# Variants of a minibinder against an Fe/B12 periplasmic-binding protein

The target is an Fe/B12 periplasmic-binding domain-containing protein from a marine sediment metagenome.

Target sequence: MEKRIEAVLSETSSLVENNRPRVLYVVWYKPLWTAGSGTFIDELIQKAGGINIAGDIAGWPQINLETVIEKNPQVIIIGYSQDQPELIQAVRNESTLDQTDAFKNDQIHTIDTDIVSRTGPRIVNALEEMAKIIHPEMFGENVSD

Starting binder sequence: QSYEELMAQIDPMFVPMAKSAKTKKEYEKTAKNIANILAQAVADDEEKADFIKKNKKEVAKEIAKLLAKKEPEDVTSRSLMKVVKKVKAQQ

Predicted complex (target, then binder):
């Protein structure tokens, strides 16, 4: 377990800023709520080799669409439970975000909020899932499509 | 960054959610969404987060009752965690 965490960190801890994708995590939409500094989610994003676009704001900020466009996330991760399919659709249908790199490149992903936990095996699963999303070239399956 | 400090920062999100719910179906849907958000917000407290995730239906049921009875401004992380404690005590 500790070895799996170290395997991820060994690849991501030395990444320079230009090699760390900009990430937006979505907690809720309308209004858009995200996870900022001091949260477990911010910690996961950084350890997975990304830059949290809300990392300059502590806690659980509301972020307006203009700021999201300005910061231009390369990856959007939606905190999803299978009970909430409408959250995914609401984000995907927000045409204002069409100009972000994440939308242009179809980098809109979900993560099961049930694995977002500090409980032993689950923290490893959450970190590995985020690393696969944020850096598929290093942690993804070897499937080219 | 105490547990209570992080929880209080999320309160402004819950009030608009509570204001939007007017019908029984909307209370139920909003309550499920609130439970999911609450579990994410308390992720540093493994026992509370695990309890909410494992008991999401019962927690959401009690949150829906709270939404139906309380003014939106009274739906806070504090009142929501009282619901979680109530569900735990009933186990």
């Amino acid at each position: 377990m500790e070895k799996r965490i170290e395997a991820v960190l060994s690849e991501t801890s030395s990444l320079v800023e230009n090699n760390r994708p900009r990430v937006l995590y979505v907690v809720w939409y309308k209004p858009l709520w995200t996870a900022g500094s001091g949260t477990f989610i911010d910690e996961l994003i950084q350890k997975a080799g990304g830059i949290n676009i809300a990392g300059d704001i502590a806690g659980w900020p509301q972020i307006n669409l203009e700021t999201v466009i300005e910061k231009n996330p390369q990856v959007i991760i939606i905190g999803y439970s299978q009970d909430q399919p409408e959250l995914i659709q609401a984000v995907r249908n927000e045409s204002t975000l069409d100009q972000t790199d994440a939308f242009k490149n179809d980098q809109i992903h979900t993560i099961d909020t049930d694995i977002v936990s500090r409980t032993g095996p689950r923290i490893v699963n959450a970190l590995e899932e985020m690393a696969k999303i944020i850096h598929p070239e290093m942690f993804g399956e070897n499937v080219s499509d | 960054q105490s547990y209570e400090e992080l929880m209080a920062q999320i309160d402004p999100m819950f009030v608009p959610m509570a204001k939007s719910a007017k019908t029984k179906k909307e209370y139920e849907k909003t309550a499920k969404n609130i439970a999911n958000i609450l579990a994410q917000a308390v992720a540093d407290d493994e026992e509370k987060a695990d309890f909410i995730k494992k008991n999401k239906k019962e927690v959401a049921k009690e949150i829906a009752k709270l939404l139906a009875k309380k003014e939106p401004e009274d739906v806070t992380s504090r009142s929501l965690m009282k619901v979680v404690k109530k569900v735990k005590a009933q186990q």

All structures and effects on binding described here are computed estimates, and none has been tested by experiment.

## The surface around target W60 and F40

In silico, the binder change I10P should lower affinity relative to the starting design, the initial reference. Binder I10, in helix 1, rests against target W60. The mutant cannot be placed reliably on the target, so its contacts are unknown. Proline lacks a backbone NH and may disturb the helix.

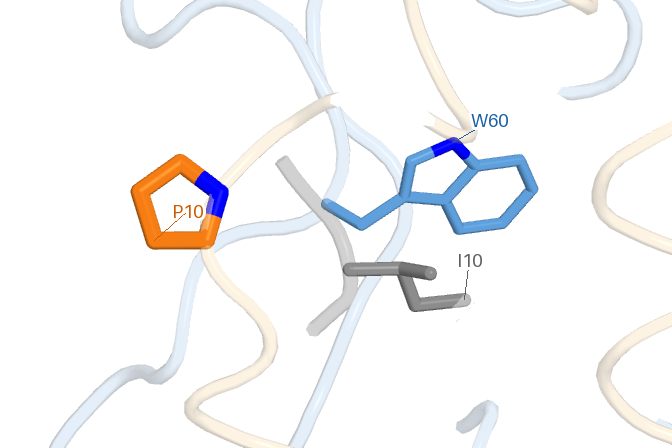
I10P laid onto the reference pose beside target W60, with the old side chain gray, the new one orange and the target residue blue. The close-ups each come from a single predicted structure, whose polar contacts are dashed; some don't hold up in repeat predictions, and the text doesn't count them.

Predicted binding strength for the Q9S mutant seems far higher than for the reference. In helix 1, glutamine only grazes target A58, G59 and W60, whereas serine hydrogen-bonds to the W60 backbone. The shorter side chain may let the helix settle more snugly. The pose shifts: binder L6 meets target T39, binder N36 hydrogen-bonds to target D83, and binder D44 trades its salt bridge with target R118 for contact with target F40. This mutant becomes the reference.

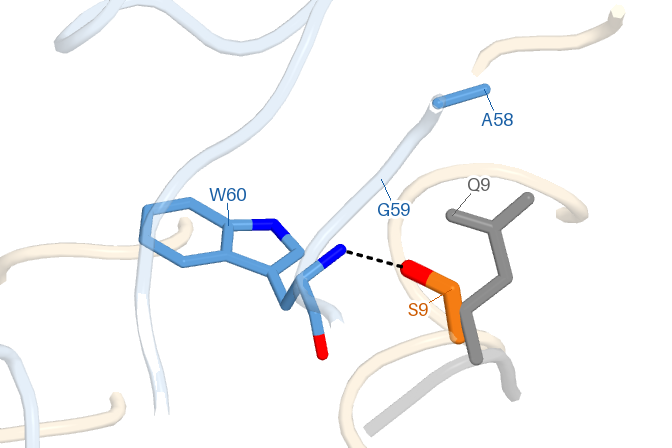
Q9S with target A58, G59 and W60.

A43G yields a binder expected to grip the target about as firmly as the reference does. This loop alanine lies against target F40, while glycine only brushes target F40 and R122. Binder D44 also leaves F40, but binder K54 reaches target V116, perhaps offsetting the losses. The change is not kept.

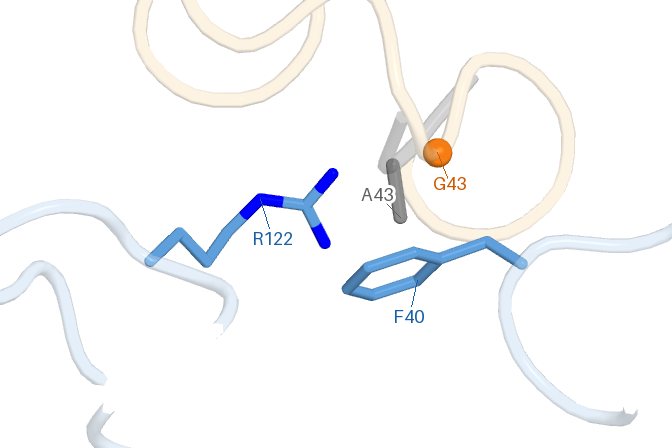
A43G with target F40 and R122.

## Contacts across binder helices 1, 2 and 3

The computed annotation for L6D, N36H and E46V together is strongly affinity-reducing, and the reference stands. In helix 1, aspartate gives up the leucine's packing against target G38 and T39. In helix 2, histidine replaces hydrogen bonds to target D83 and Q84 with one to the target G79 backbone. In helix 3, position 46 moves from target P121 and I123 to T119. Lost packing and lost hydrogen bonds are both plausible causes, but no change is isolated.

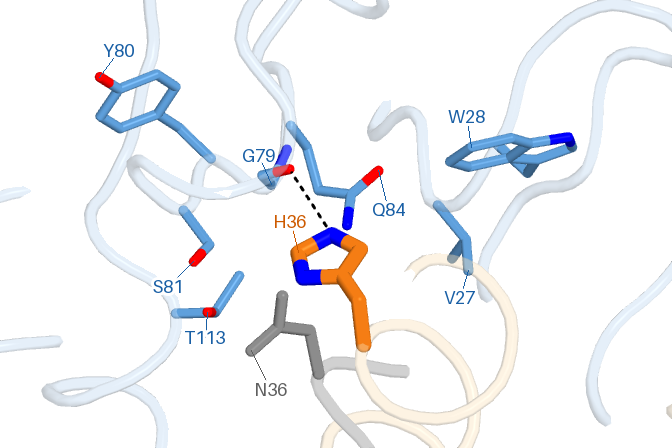
N36H with nearby target residues, including G79, Q84 and T113.

The mutant combining I10F, A49W and D50W is classified by prediction as affinity-reducing and is set aside. Binder F10 keeps target W60 and adds V27. In helix 3, both tryptophans lean on target R122, previously only skimmed, and W49 also reaches target D114 and S117. However, binder L6 loses target T39 and binder M13 loses target V27, suggesting that the added bulk displaces existing packing.

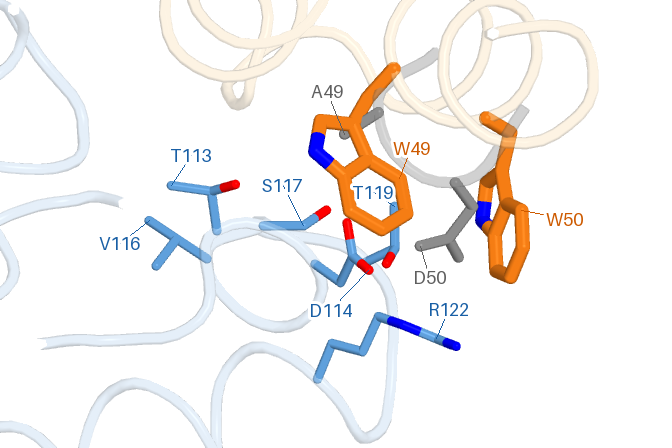
A49W and D50W with nearby target residues, including D114, S117 and R122.

In silico, I10H should sharply lower affinity, so the reference is retained. Isoleucine lies against target W60, but histidine finds no lasting partner, perhaps because its polar ring suits this site poorly. The pose shifts, and binder Q40 and A43 gain contacts among target V116, S117 and T119. Meanwhile, binder M13, N36 and I37 lose target V27, D83 and W28, respectively.

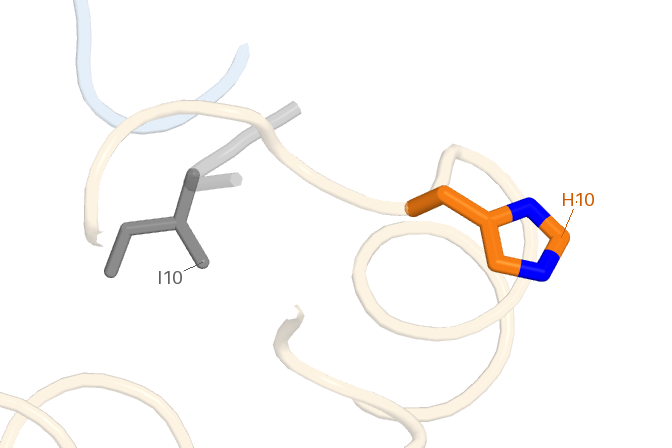
I10H, with the old binder laid onto the new pose and no target residue close enough to draw.

Modelled binding strength for the mutant carrying I10A, A41V and K53R seems higher than for the reference. Binder positions 10 and 41 both stay against target W60, one shrinking as the other grows, which may improve the fit around the indole. In helix 3, arginine gives up the lysine's hydrogen bond to the target T113 backbone, keeps target D114 and adds S117 and R122, despite the latter's like charge. The effects cannot be separated, and all three changes enter the reference.

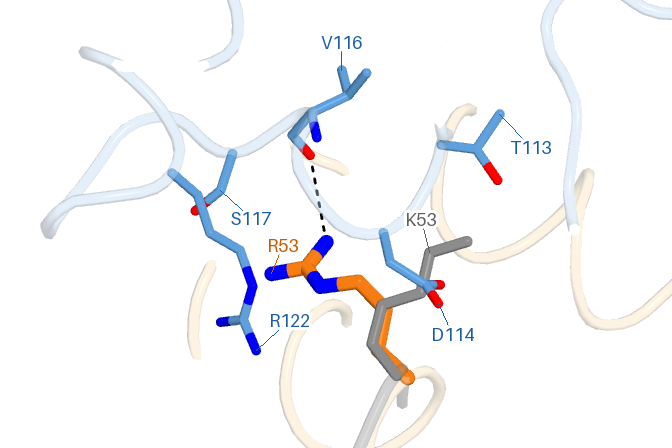
K53R with target T113, D114, V116, S117 and R122.

Combining A10L, M13Q and E46R yields a binder predicted to grip far less firmly, and none is kept. Binder M13, in helix 1, spans target V27, W28 and W33. Glutamine retains only W33 of these, turning toward target Q62 and the W60 backbone as the pose shifts. Binder L10 adds target W33, while R46 loses target T119. Withdrawing methionine from a hydrophobic patch may contribute, though the other changes could too.

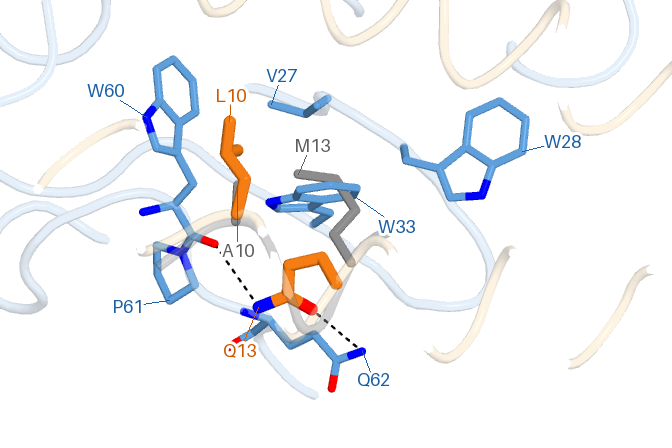
M13Q and A10L with nearby target residues, including V27, W28, W33 and W60.

For K32D, I37G and E46D together, the predicted annotation is strongly affinity-reducing, leaving the reference unchanged. In helix 2, K32 has no regular partner, but aspartate brings a negative charge close to target D83. Glycine removes the packing of binder I37 against target V27 and W28 and may loosen the helix. Binder D46 only skims target T119, which glutamate contacts. Charge repulsion and lost hydrophobic contact could each play a part.

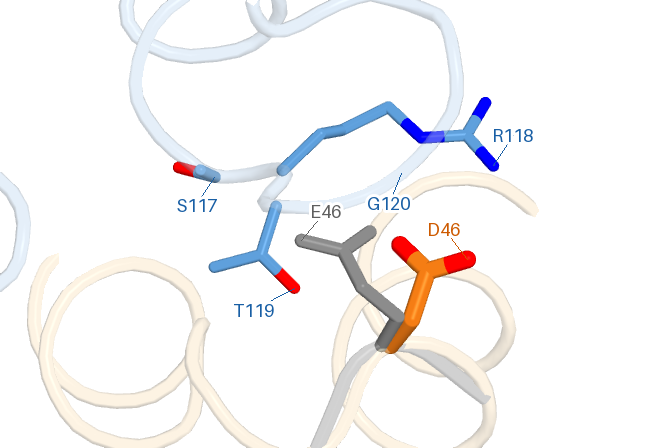
E46D with target S117, R118, T119 and G120.

The A31G mutant receives a computed classification of affinity-neutral and is not adopted. Neither residue at this helix 2 position touches the target consistently, which probably explains the tolerance.

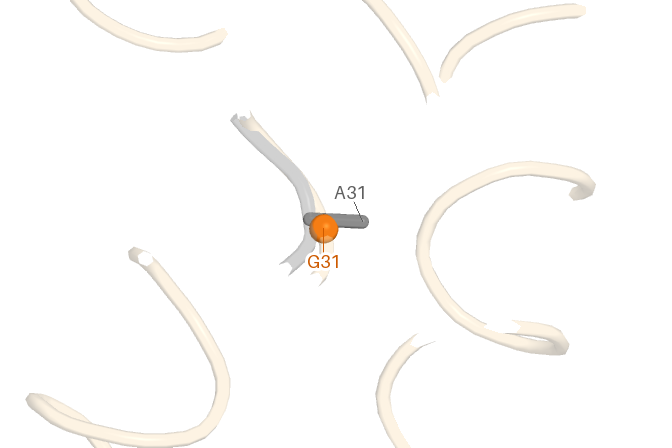
A31G, with no target residue close enough to draw.

## Target W33 and the interface margins

In silico, M13Y should greatly lower affinity, and methionine is retained. Tyrosine stays on target W33 but leaves V27 and W28 for P31, P61 and Q62, hydrogen-bonding to the Q62 backbone. Like glutamine at this position, it gains a hydrogen bond while abandoning the hydrophobic patch. Flexible, nonpolar methionine appears to fit where these polar-tipped side chains do not.

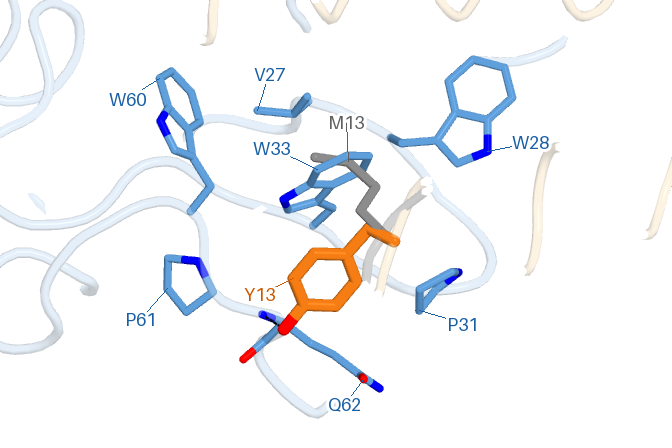
M13Y with nearby target residues, including V27, W28, W33 and Q62.

Predicted binding strength for E46W seems level with the reference, which stays in place. Both glutamate and tryptophan in helix 3 rest against target T119, so the large ring apparently finds little more to bury.

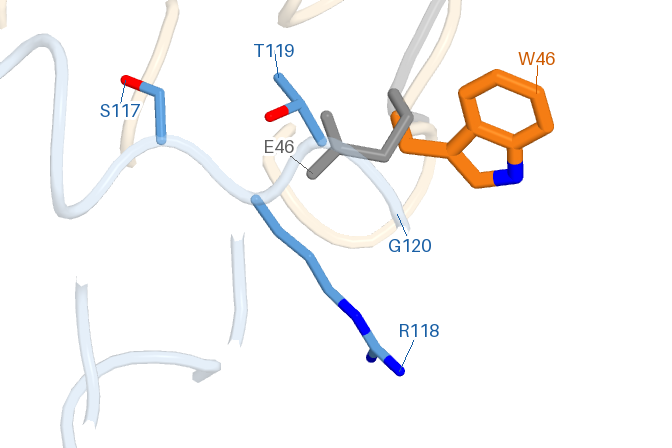
E46W with target S117, R118, T119 and G120.

P16E yields a binder expected to hold the target more firmly, and it becomes the reference. Proline makes no persistent contact, and glutamate only brushes target W33, so direct contact explains little. Elsewhere, binder S9 gains target G59 and binder N33 gains target Q84, while binder N36 loses target S81. Removing a proline may allow helix 1 to adopt a better shape.

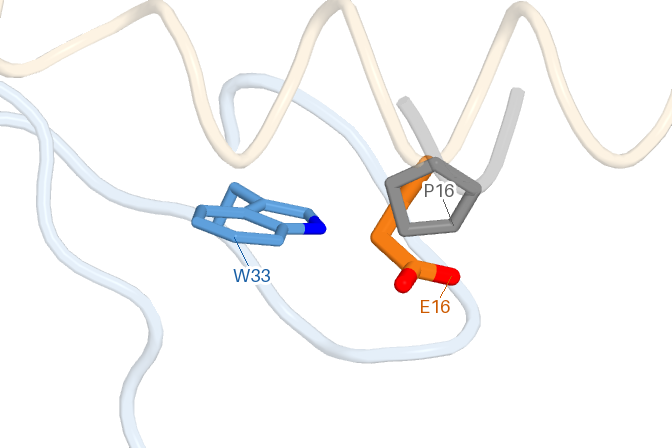
P16E with target W33.

The modelled annotation for E16Q, D44G and S77F together is affinity-neutral, and they are not carried forward. Binder position 16 remains at the fringe of target W33. The loop residue at 44 goes from no stable contact to a faint one with target T119, and position 77 in helix 4 stays clear. The result suggests that a negative charge at 16 is not essential.

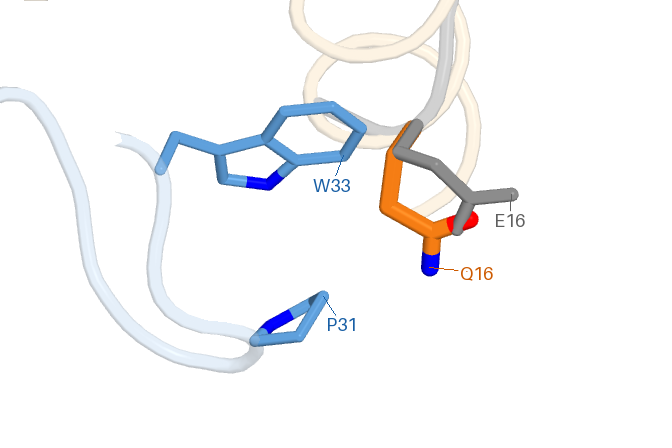
E16Q with target P31 and W33.

The K19G mutant is predicted to fall in the affinity-neutral class, so the reference stands. Neither residue at this helix 1 position engages the target. Binder E16, Q40 and A43 pick up target P31, V116 and S117, respectively, without evident benefit.

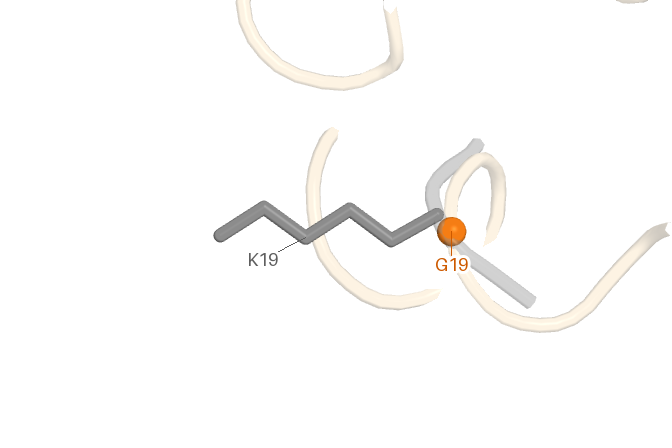
K19G, with no target residue close enough to draw.

In silico, P12F should lower affinity, and proline is kept. Both residues at this helix 1 position lie against target W33, but binder N33 loses its packing with target Q84. The local contacts do not explain the decline, although the larger ring may alter how the binder sits.

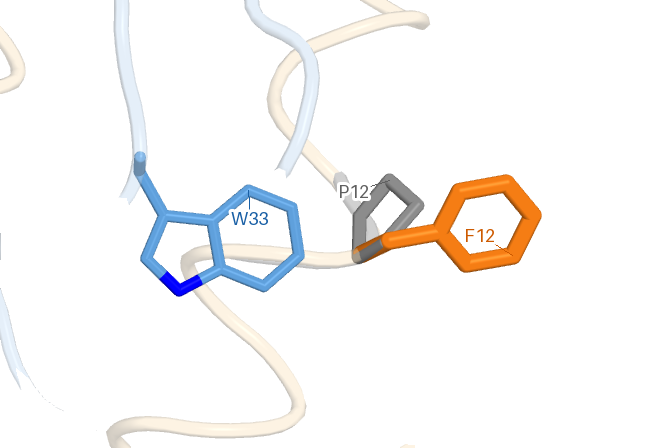
P12F with target W33.

## The whole interface

The best design carries Q9S, I10A, P16E, A41V and K53R. It is predicted to bind far better than the start, with a confidently modelled interface.

Final binder sequence: QSYEELMASADPMFVEMAKSAKTKKEYEKTAKNIANILAQVVADDEEKADFIRKNKKEVAKEIAKLLAKKEPEDVTSRSLMKVVKKVKAQQ

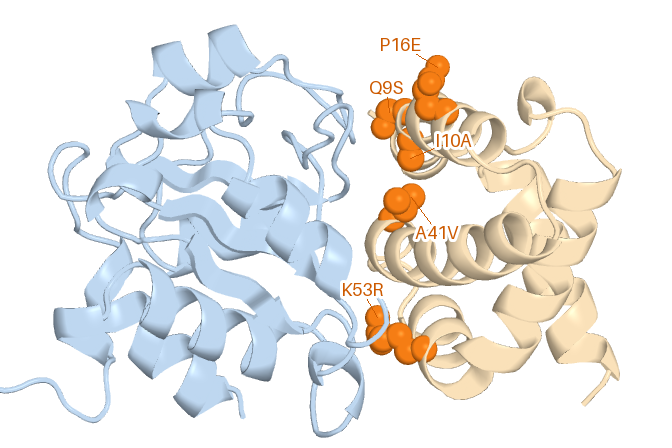
The final complex, with the target pale blue, the binder pale orange and side chains that differ from the start as orange spheres.

The predictions favor nonpolar side chains of modest size against target V27, W28, W33 and W60. Binder M13, M17 and I37 cover the V27 and W28 patch, P12 and M13 meet W33, and A10 and V41 meet W60. Serine is favored at binder position 9, where it hydrogen-bonds to the target backbone, and glutamate is preferred to proline at 16.

Polar contacts surround this core. Binder N33, Q40 and R53 hydrogen-bond to target Q84, Y25 and S117, respectively, and binder K29 and K56 form salt bridges with target E86 and D114, though none of these positions is varied alone. Binder positions 19, 31, 43 and 46 tolerate the single changes tried.

The predictions disfavor proline or histidine at binder position 10, phenylalanine at 12 and tyrosine at 13. With less certainty, because the changes come in groups, they also argue against glutamine at 13, glycine at 37 and an acidic residue near target D83.